# Reshaping a nanobody against fructose-1,6-bisphosphatase

The target was fructose-1,6-bisphosphatase from leotiomyceta, possibly a single domain of it: MRIPKKRAIYSVNEGNSHYWEDSTKEYFNSLKHPQDDGKPYSARYIGSMVADAYRTLLYGGIFAYPADKKSPKGKLRILYECAPMAMVFENAGGQAVNSKMQRMLEVVPESIHDRSGIYLGSHDEVEKVKLFHK

The starting binder was a nanobody, numbered sequentially rather than by an antibody scheme: QVQLVESGGGLVQAGGSLRLSCAASGRTFNIIDTGWFRQAPGKEREFVAVVEHSDGGTDYAHSVKGRFTISRDNAKNTVYLQMNSLKPEDTAVYYCAVLQMGSSGEVHVYWGQGTQVTVSS

The target site comprised helical residues V50, A51, Y54, R55, L58 and Y59, strand residue I9, and loop residues M1, R2, P4, R7, S42, R44, I46 and S48. It thus mixed nonpolar surface with positively charged arginines.

All structures and outcomes here are model-based predictions, untested by experiment. Each mutant was built on and compared with the best design so far, called the template. The first template was the starting nanobody, which had no reliable placement on the target.

## 1. V109→Y

The CDR3 substitution V109→Y was predicted to be damaging. It exchanged a small branched side chain for a large aromatic one, but neither design was placed reliably enough for contacts to explain the result.

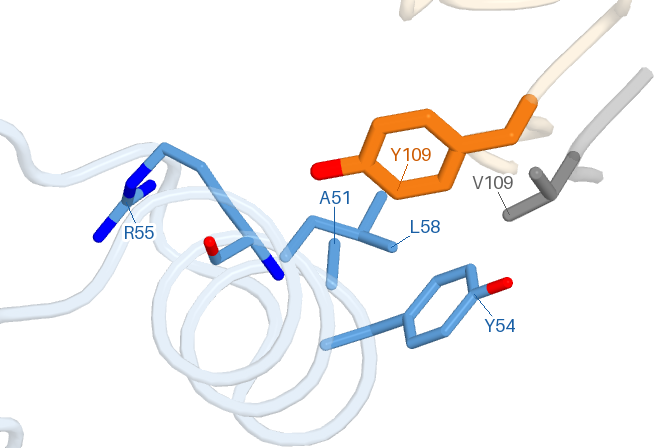
Binder V109→Y near target A51, Y54, R55 and L58, with the old side chain gray, the new one orange and target residues blue. The close-ups each come from a single predicted structure, whose polar contacts are dashed; the discussion ignores those that don't recur across predictions.

## 2. D33→I

The calculation disfavored D33→I in CDR1. Trading a negative charge for a branched hydrocarbon left the binding mode unresolved, so no interaction could be blamed.

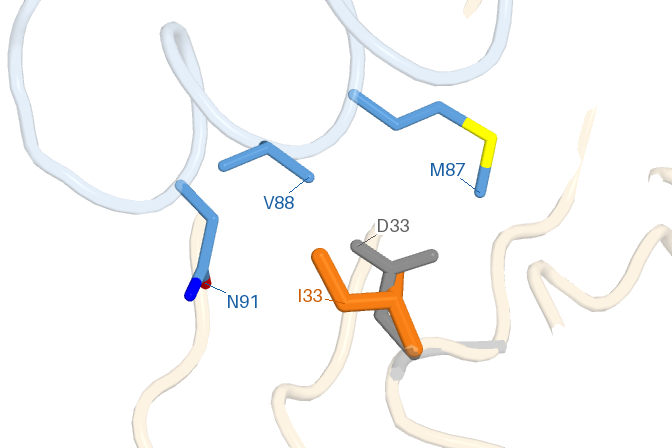
Binder D33→I near target M87, V88 and N91, with the old binder laid onto the new pose.

## 3. D59→E

With D59→E in CDR2, the modelled interface improved, and this mutant became the template. A defined binding mode emerged, in which binder E59 rested against target I9 and hydrogen-bonded to target S42. Glutamate keeps aspartate's charge but is one methylene longer, so the extra reach and nonpolar surface probably helped.

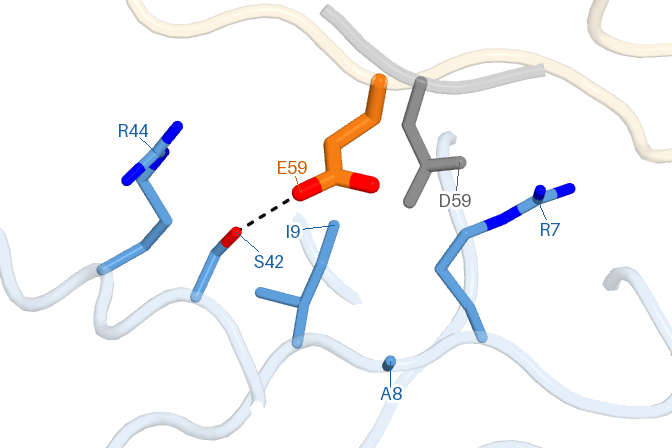
Binder D59→E near target R7, I9, S42 and R44.

## 4. V50→Y and M101→Q

Combining V50→Y in CDR2 with M101→Q in CDR3 was expected to hurt. In the template, binder V50 lay against target Y59, while binder M101 only grazed target I46, S48 and A51. The mutant had no dependable placement. Tyrosine may have crowded the target's ring, although the more polar glutamine could also have contributed.

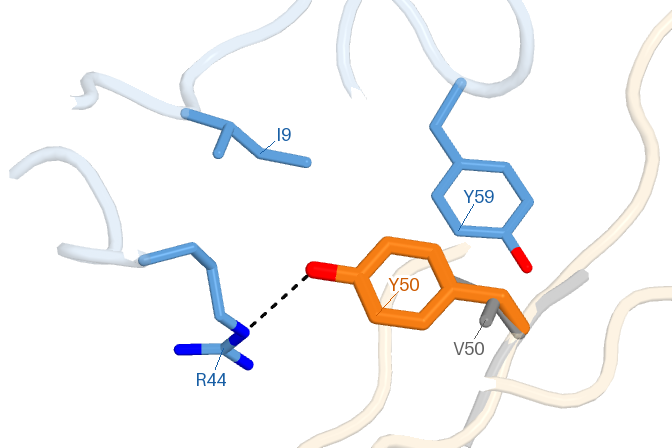
Binder V50→Y near target I9, R44 and Y59.

## 5. V107→Q

V107→Q in CDR3 made the modelled interaction much weaker. Binder V107 had nestled against target V50 and A51, and the mutant lost its defined pose. These small nonpolar side chains offer an amide no hydrogen bonds, which probably made glutamine a poor match.

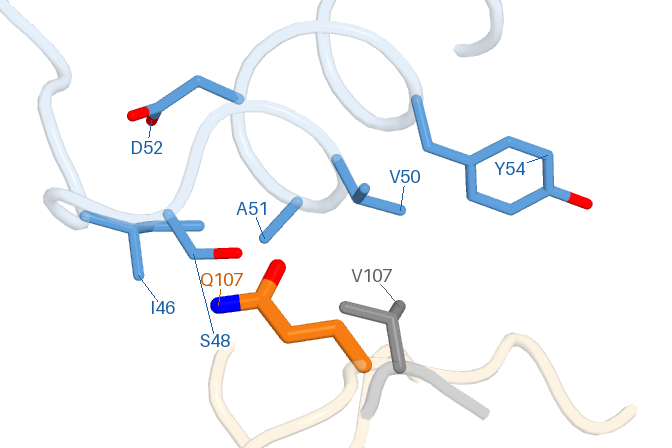
Binder V107→Q, overlaid on the template's pose, near target V50, A51 and Y54.

## 6. E59→I

E59→I was predicted to be tolerated, with essentially no change, and the template kept glutamate. Isoleucine preserved the contact with target I9, gave up the hydrogen bond to target S42 and leaned on target R44. The added packing may have offset the lost polar interaction.

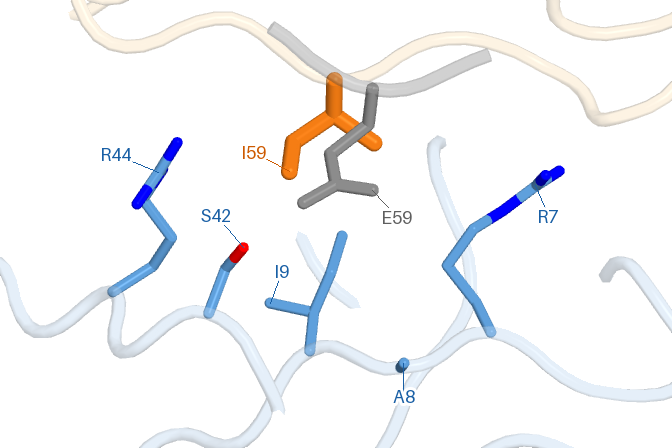
Binder E59→I near target R7, I9, S42 and R44.

## 7. D33→F

D33→F was strongly disfavored by the calculation. Binder D33 had both touched and hydrogen-bonded to target Y59, whereas the mutant could not be placed with confidence. Phenylalanine cannot make that side-chain bond, and its rigid ring may have been too bulky.

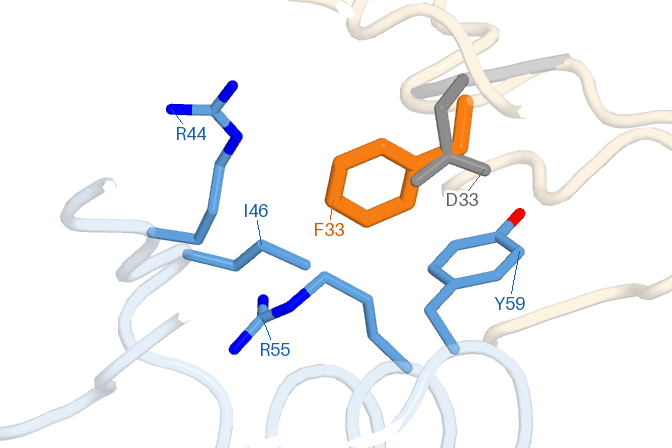
Binder D33→F, overlaid on the template's pose, near target R44, I46, R55 and Y59.

## 8. G35→P and T58→D

With G35→P in CDR1 and T58→D in CDR2, the modelled interface deteriorated sharply. Binder G35 and T58 had merely brushed target Y59 and R44, respectively, so lost contacts hardly explained why the pose became uncertain. Proline may have distorted the backbone, but its effect could not be separated from that of the added charge.

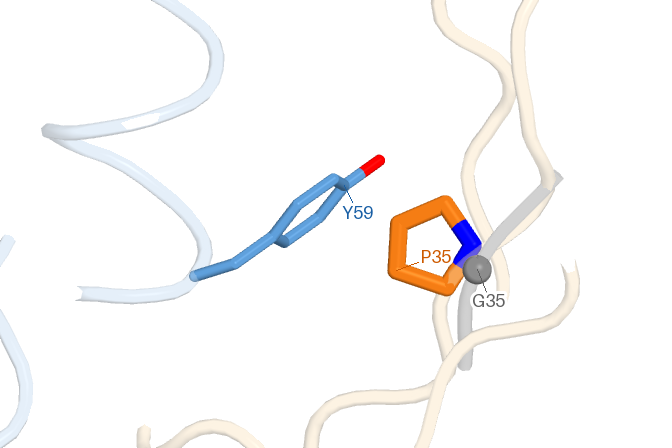
Binder G35→P near target Y59.

## 9. D33→F and V109→L

Pairing D33→F with V109→L was predicted to be highly damaging. The template's D33 had bonded to target Y59 and its V109 had met target Y54, but the mutant had no settled pose. Because D33→F had been very unfavorable alone, this result said little about leucine.

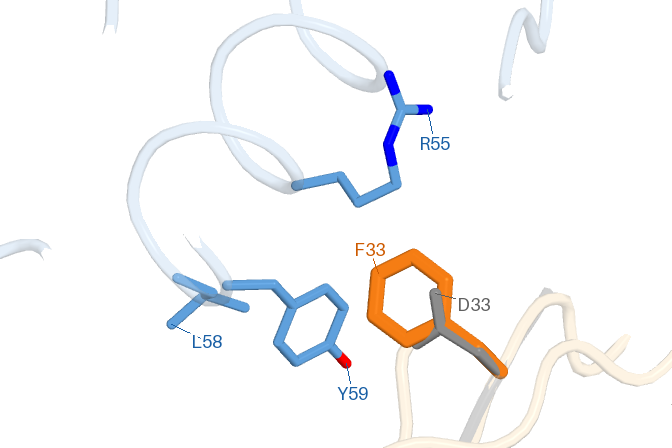
Binder D33→F, overlaid on the template's pose, near target R55, L58 and Y59.

## 10. D33→G and V50→I

Together, D33→G and V50→I were expected to hurt badly. Both original binder residues had contacted target Y59, and no reliable pose survived their replacement. Glycine removed a hydrogen-bonding side chain while isoleucine added bulk, and either could have upset the fit around that tyrosine.

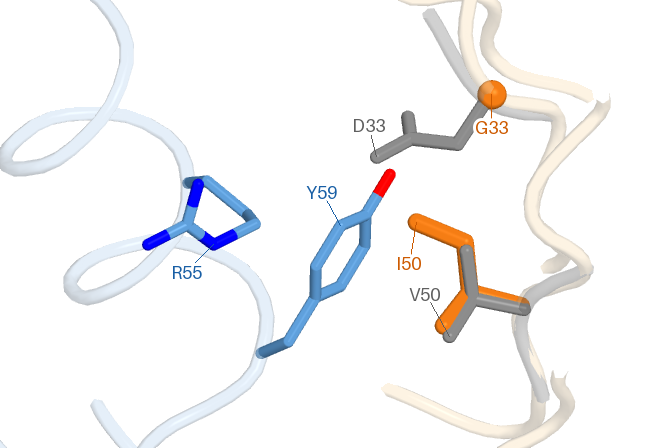
Binder D33→G and V50→I, overlaid on the template's pose, near target R55 and Y59.

## 11. E59→Y and V109→A

The modelled interaction became far weaker with E59→Y and V109→A. Binder E59 had engaged target I9 and S42, and binder V109 had touched target Y54. The mutant's placement was uncertain, perhaps because the new ring fitted poorly, alanine was too short, or both.

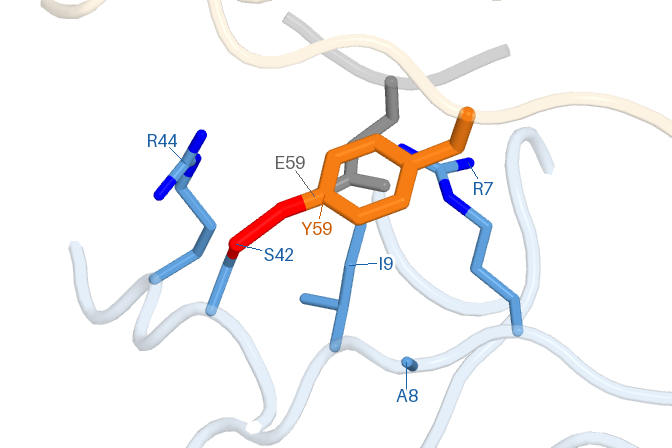
Binder E59→Y near target R7, I9, S42 and R44.

## 12. V107→W

The calculation heavily disfavored V107→W. The valine's contact with target V50 and A51 gave way to an unresolved binding mode. Since both polar glutamine and largely nonpolar tryptophan fared poorly, this position probably depended on a compact shape.

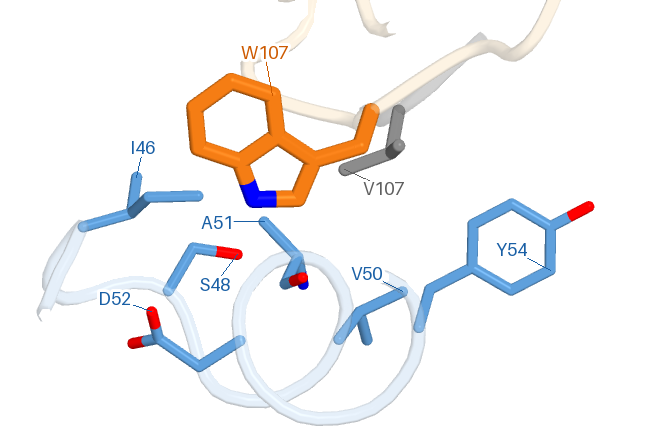
Binder V107→W, overlaid on the template's pose, near target V50, A51 and Y54.

## 13. D33→L and V109→L

D33→L with V109→L was predicted to be advantageous, and both joined E59 in the template. Binder L33 lay against target R55, giving up aspartate's interactions with target Y59. Binder L109 kept the contact with target Y54 and also reached target L58, as suits a longer nonpolar side chain.

Elsewhere, binder E52 left its salt bridge with target R44 and hydrogen-bonded to target Y59, possibly standing in for the lost aspartate. Binder E59 gained a salt bridge to target R7, binder R45 and target R2 formed a hydrogen bond between their backbones, and binder F37 lost contact with target Y59.

Neither substitution was tested alone. However, mutant 9 differed only in having phenylalanine at binder position 33, suggesting that leucine fitted where a ring did not.

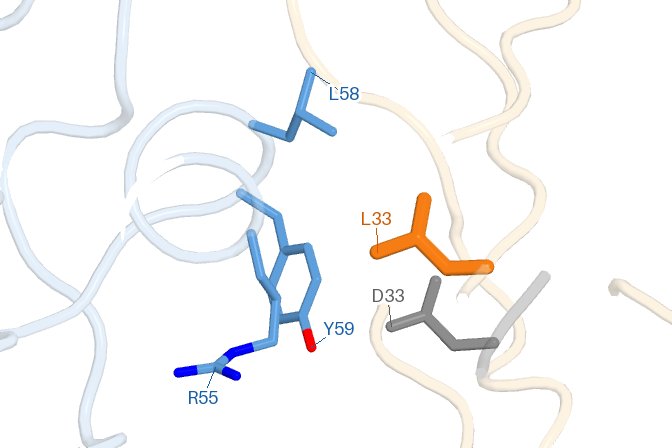
Binder D33→L near target R55, L58 and Y59.

## 14. L33→Y and L99→I

After L33→Y and the CDR3 substitution L99→I, the modelled interface deteriorated severely. Binder L33 and L99 had rested on target R55 and Y54, respectively, and the mutant lacked a trustworthy pose. A ring at position 33 echoed the phenylalanine mutants, although isoleucine's different branching might also have disturbed the fit.

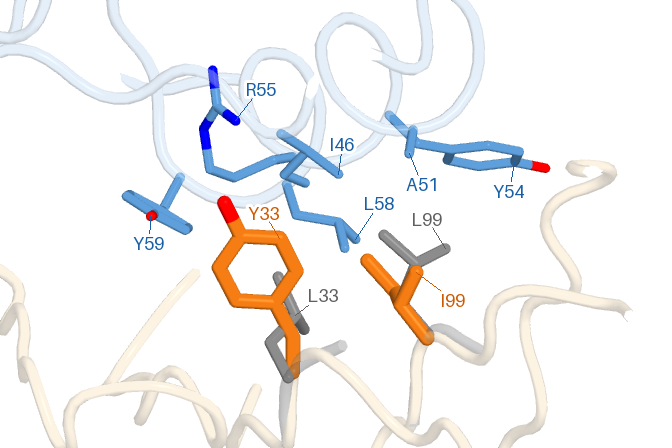
Binder L33→Y and L99→I, overlaid on the template's pose, near target Y54, R55, L58 and Y59.

## 15. I32→V and L109→H

I32→V in CDR1 together with L109→H was predicted to be very damaging. Binder I32 had covered target I46, and binder L109 had spanned target Y54 and L58. The mutant could not be positioned reliably. Valine shortened one side chain and histidine made the other more polar, so either could have eroded the nonpolar contacts.

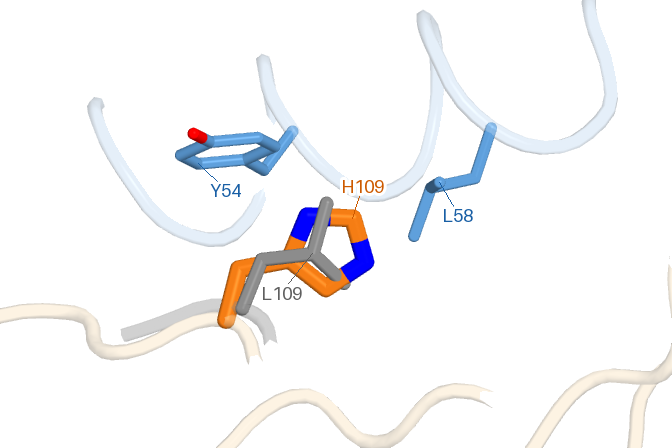
Binder L109→H, overlaid on the template's pose, near target Y54 and L58.

## 16. G57→F

With G57→F in CDR2, the modelled interaction became much stronger, and the substitution was kept. Glycine had made no consistent target contact, whereas phenylalanine settled against target I9, S42 and R44. Binder E52 and D55 both gained salt bridges to target R44, and binder E59 traded packing against target Y59 for packing against target R7. The ring probably covered unused surface and may have steadied R44 beside its acidic partners.

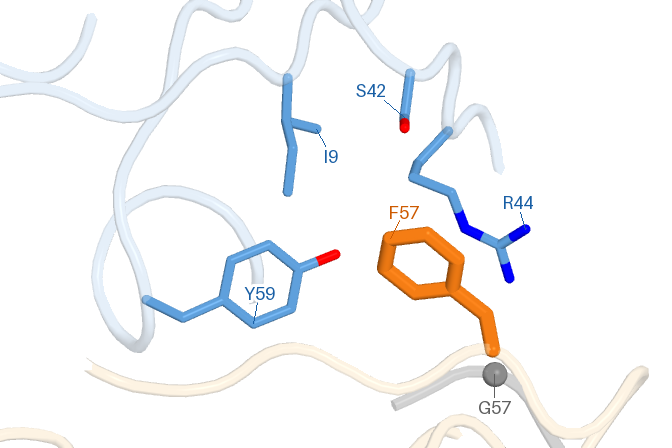
Binder G57→F near target I9, S42, R44 and Y59.

## The resulting design

Mutant 16 was the best design, carrying D33→L, G57→F, D59→E and V109→L. The calculation favored it greatly over the start and gave it a confidently predicted interface.

Its sequence was: QVQLVESGGGLVQAGGSLRLSCAASGRTFNIILTGWFRQAPGKEREFVAVVEHSDGFTEYAHSVKGRFTISRDNAKNTVYLQMNSLKPEDTAVYYCAVLQMGSSGEVHLYWGQGTQVTVSS

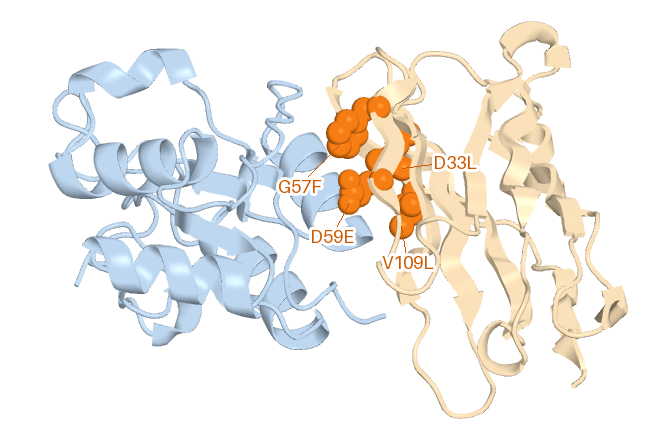
The final complex, with the target pale blue, the binder pale orange and side chains that differ from the start as orange spheres.

## What this target wants from a binder

Against the target's helical residues, the predictions favored small to medium aliphatic side chains: binder L33 on target R55 and L58, binder L99 and L109 on target Y54, binder V107 on target V50, A51 and Y54, and binder V50 on target Y59. Binder I32 added a similar contact with target I46.

Around target I9, they favored an aromatic ring at binder position 57 flanked by acids, with binder E52 and D55 pairing with target R44 and binder E59 with target R7. Isoleucine was also tolerated at position 59 in an earlier template. Binder framework residues F37, E44, F47, Y60 and W111 engaged the target's N-terminal stretch, although they, like E52 and D55, were never varied.

The predictions argued most clearly against an aromatic ring at binder position 33 and against larger side chains at 107. Tyrosine at 109 and isoleucine at 33 were disfavored in the starting background. Changes at binder positions 32, 35, 50, 58, 99 and 101 were disfavored only in pairs, so their individual costs remained uncertain.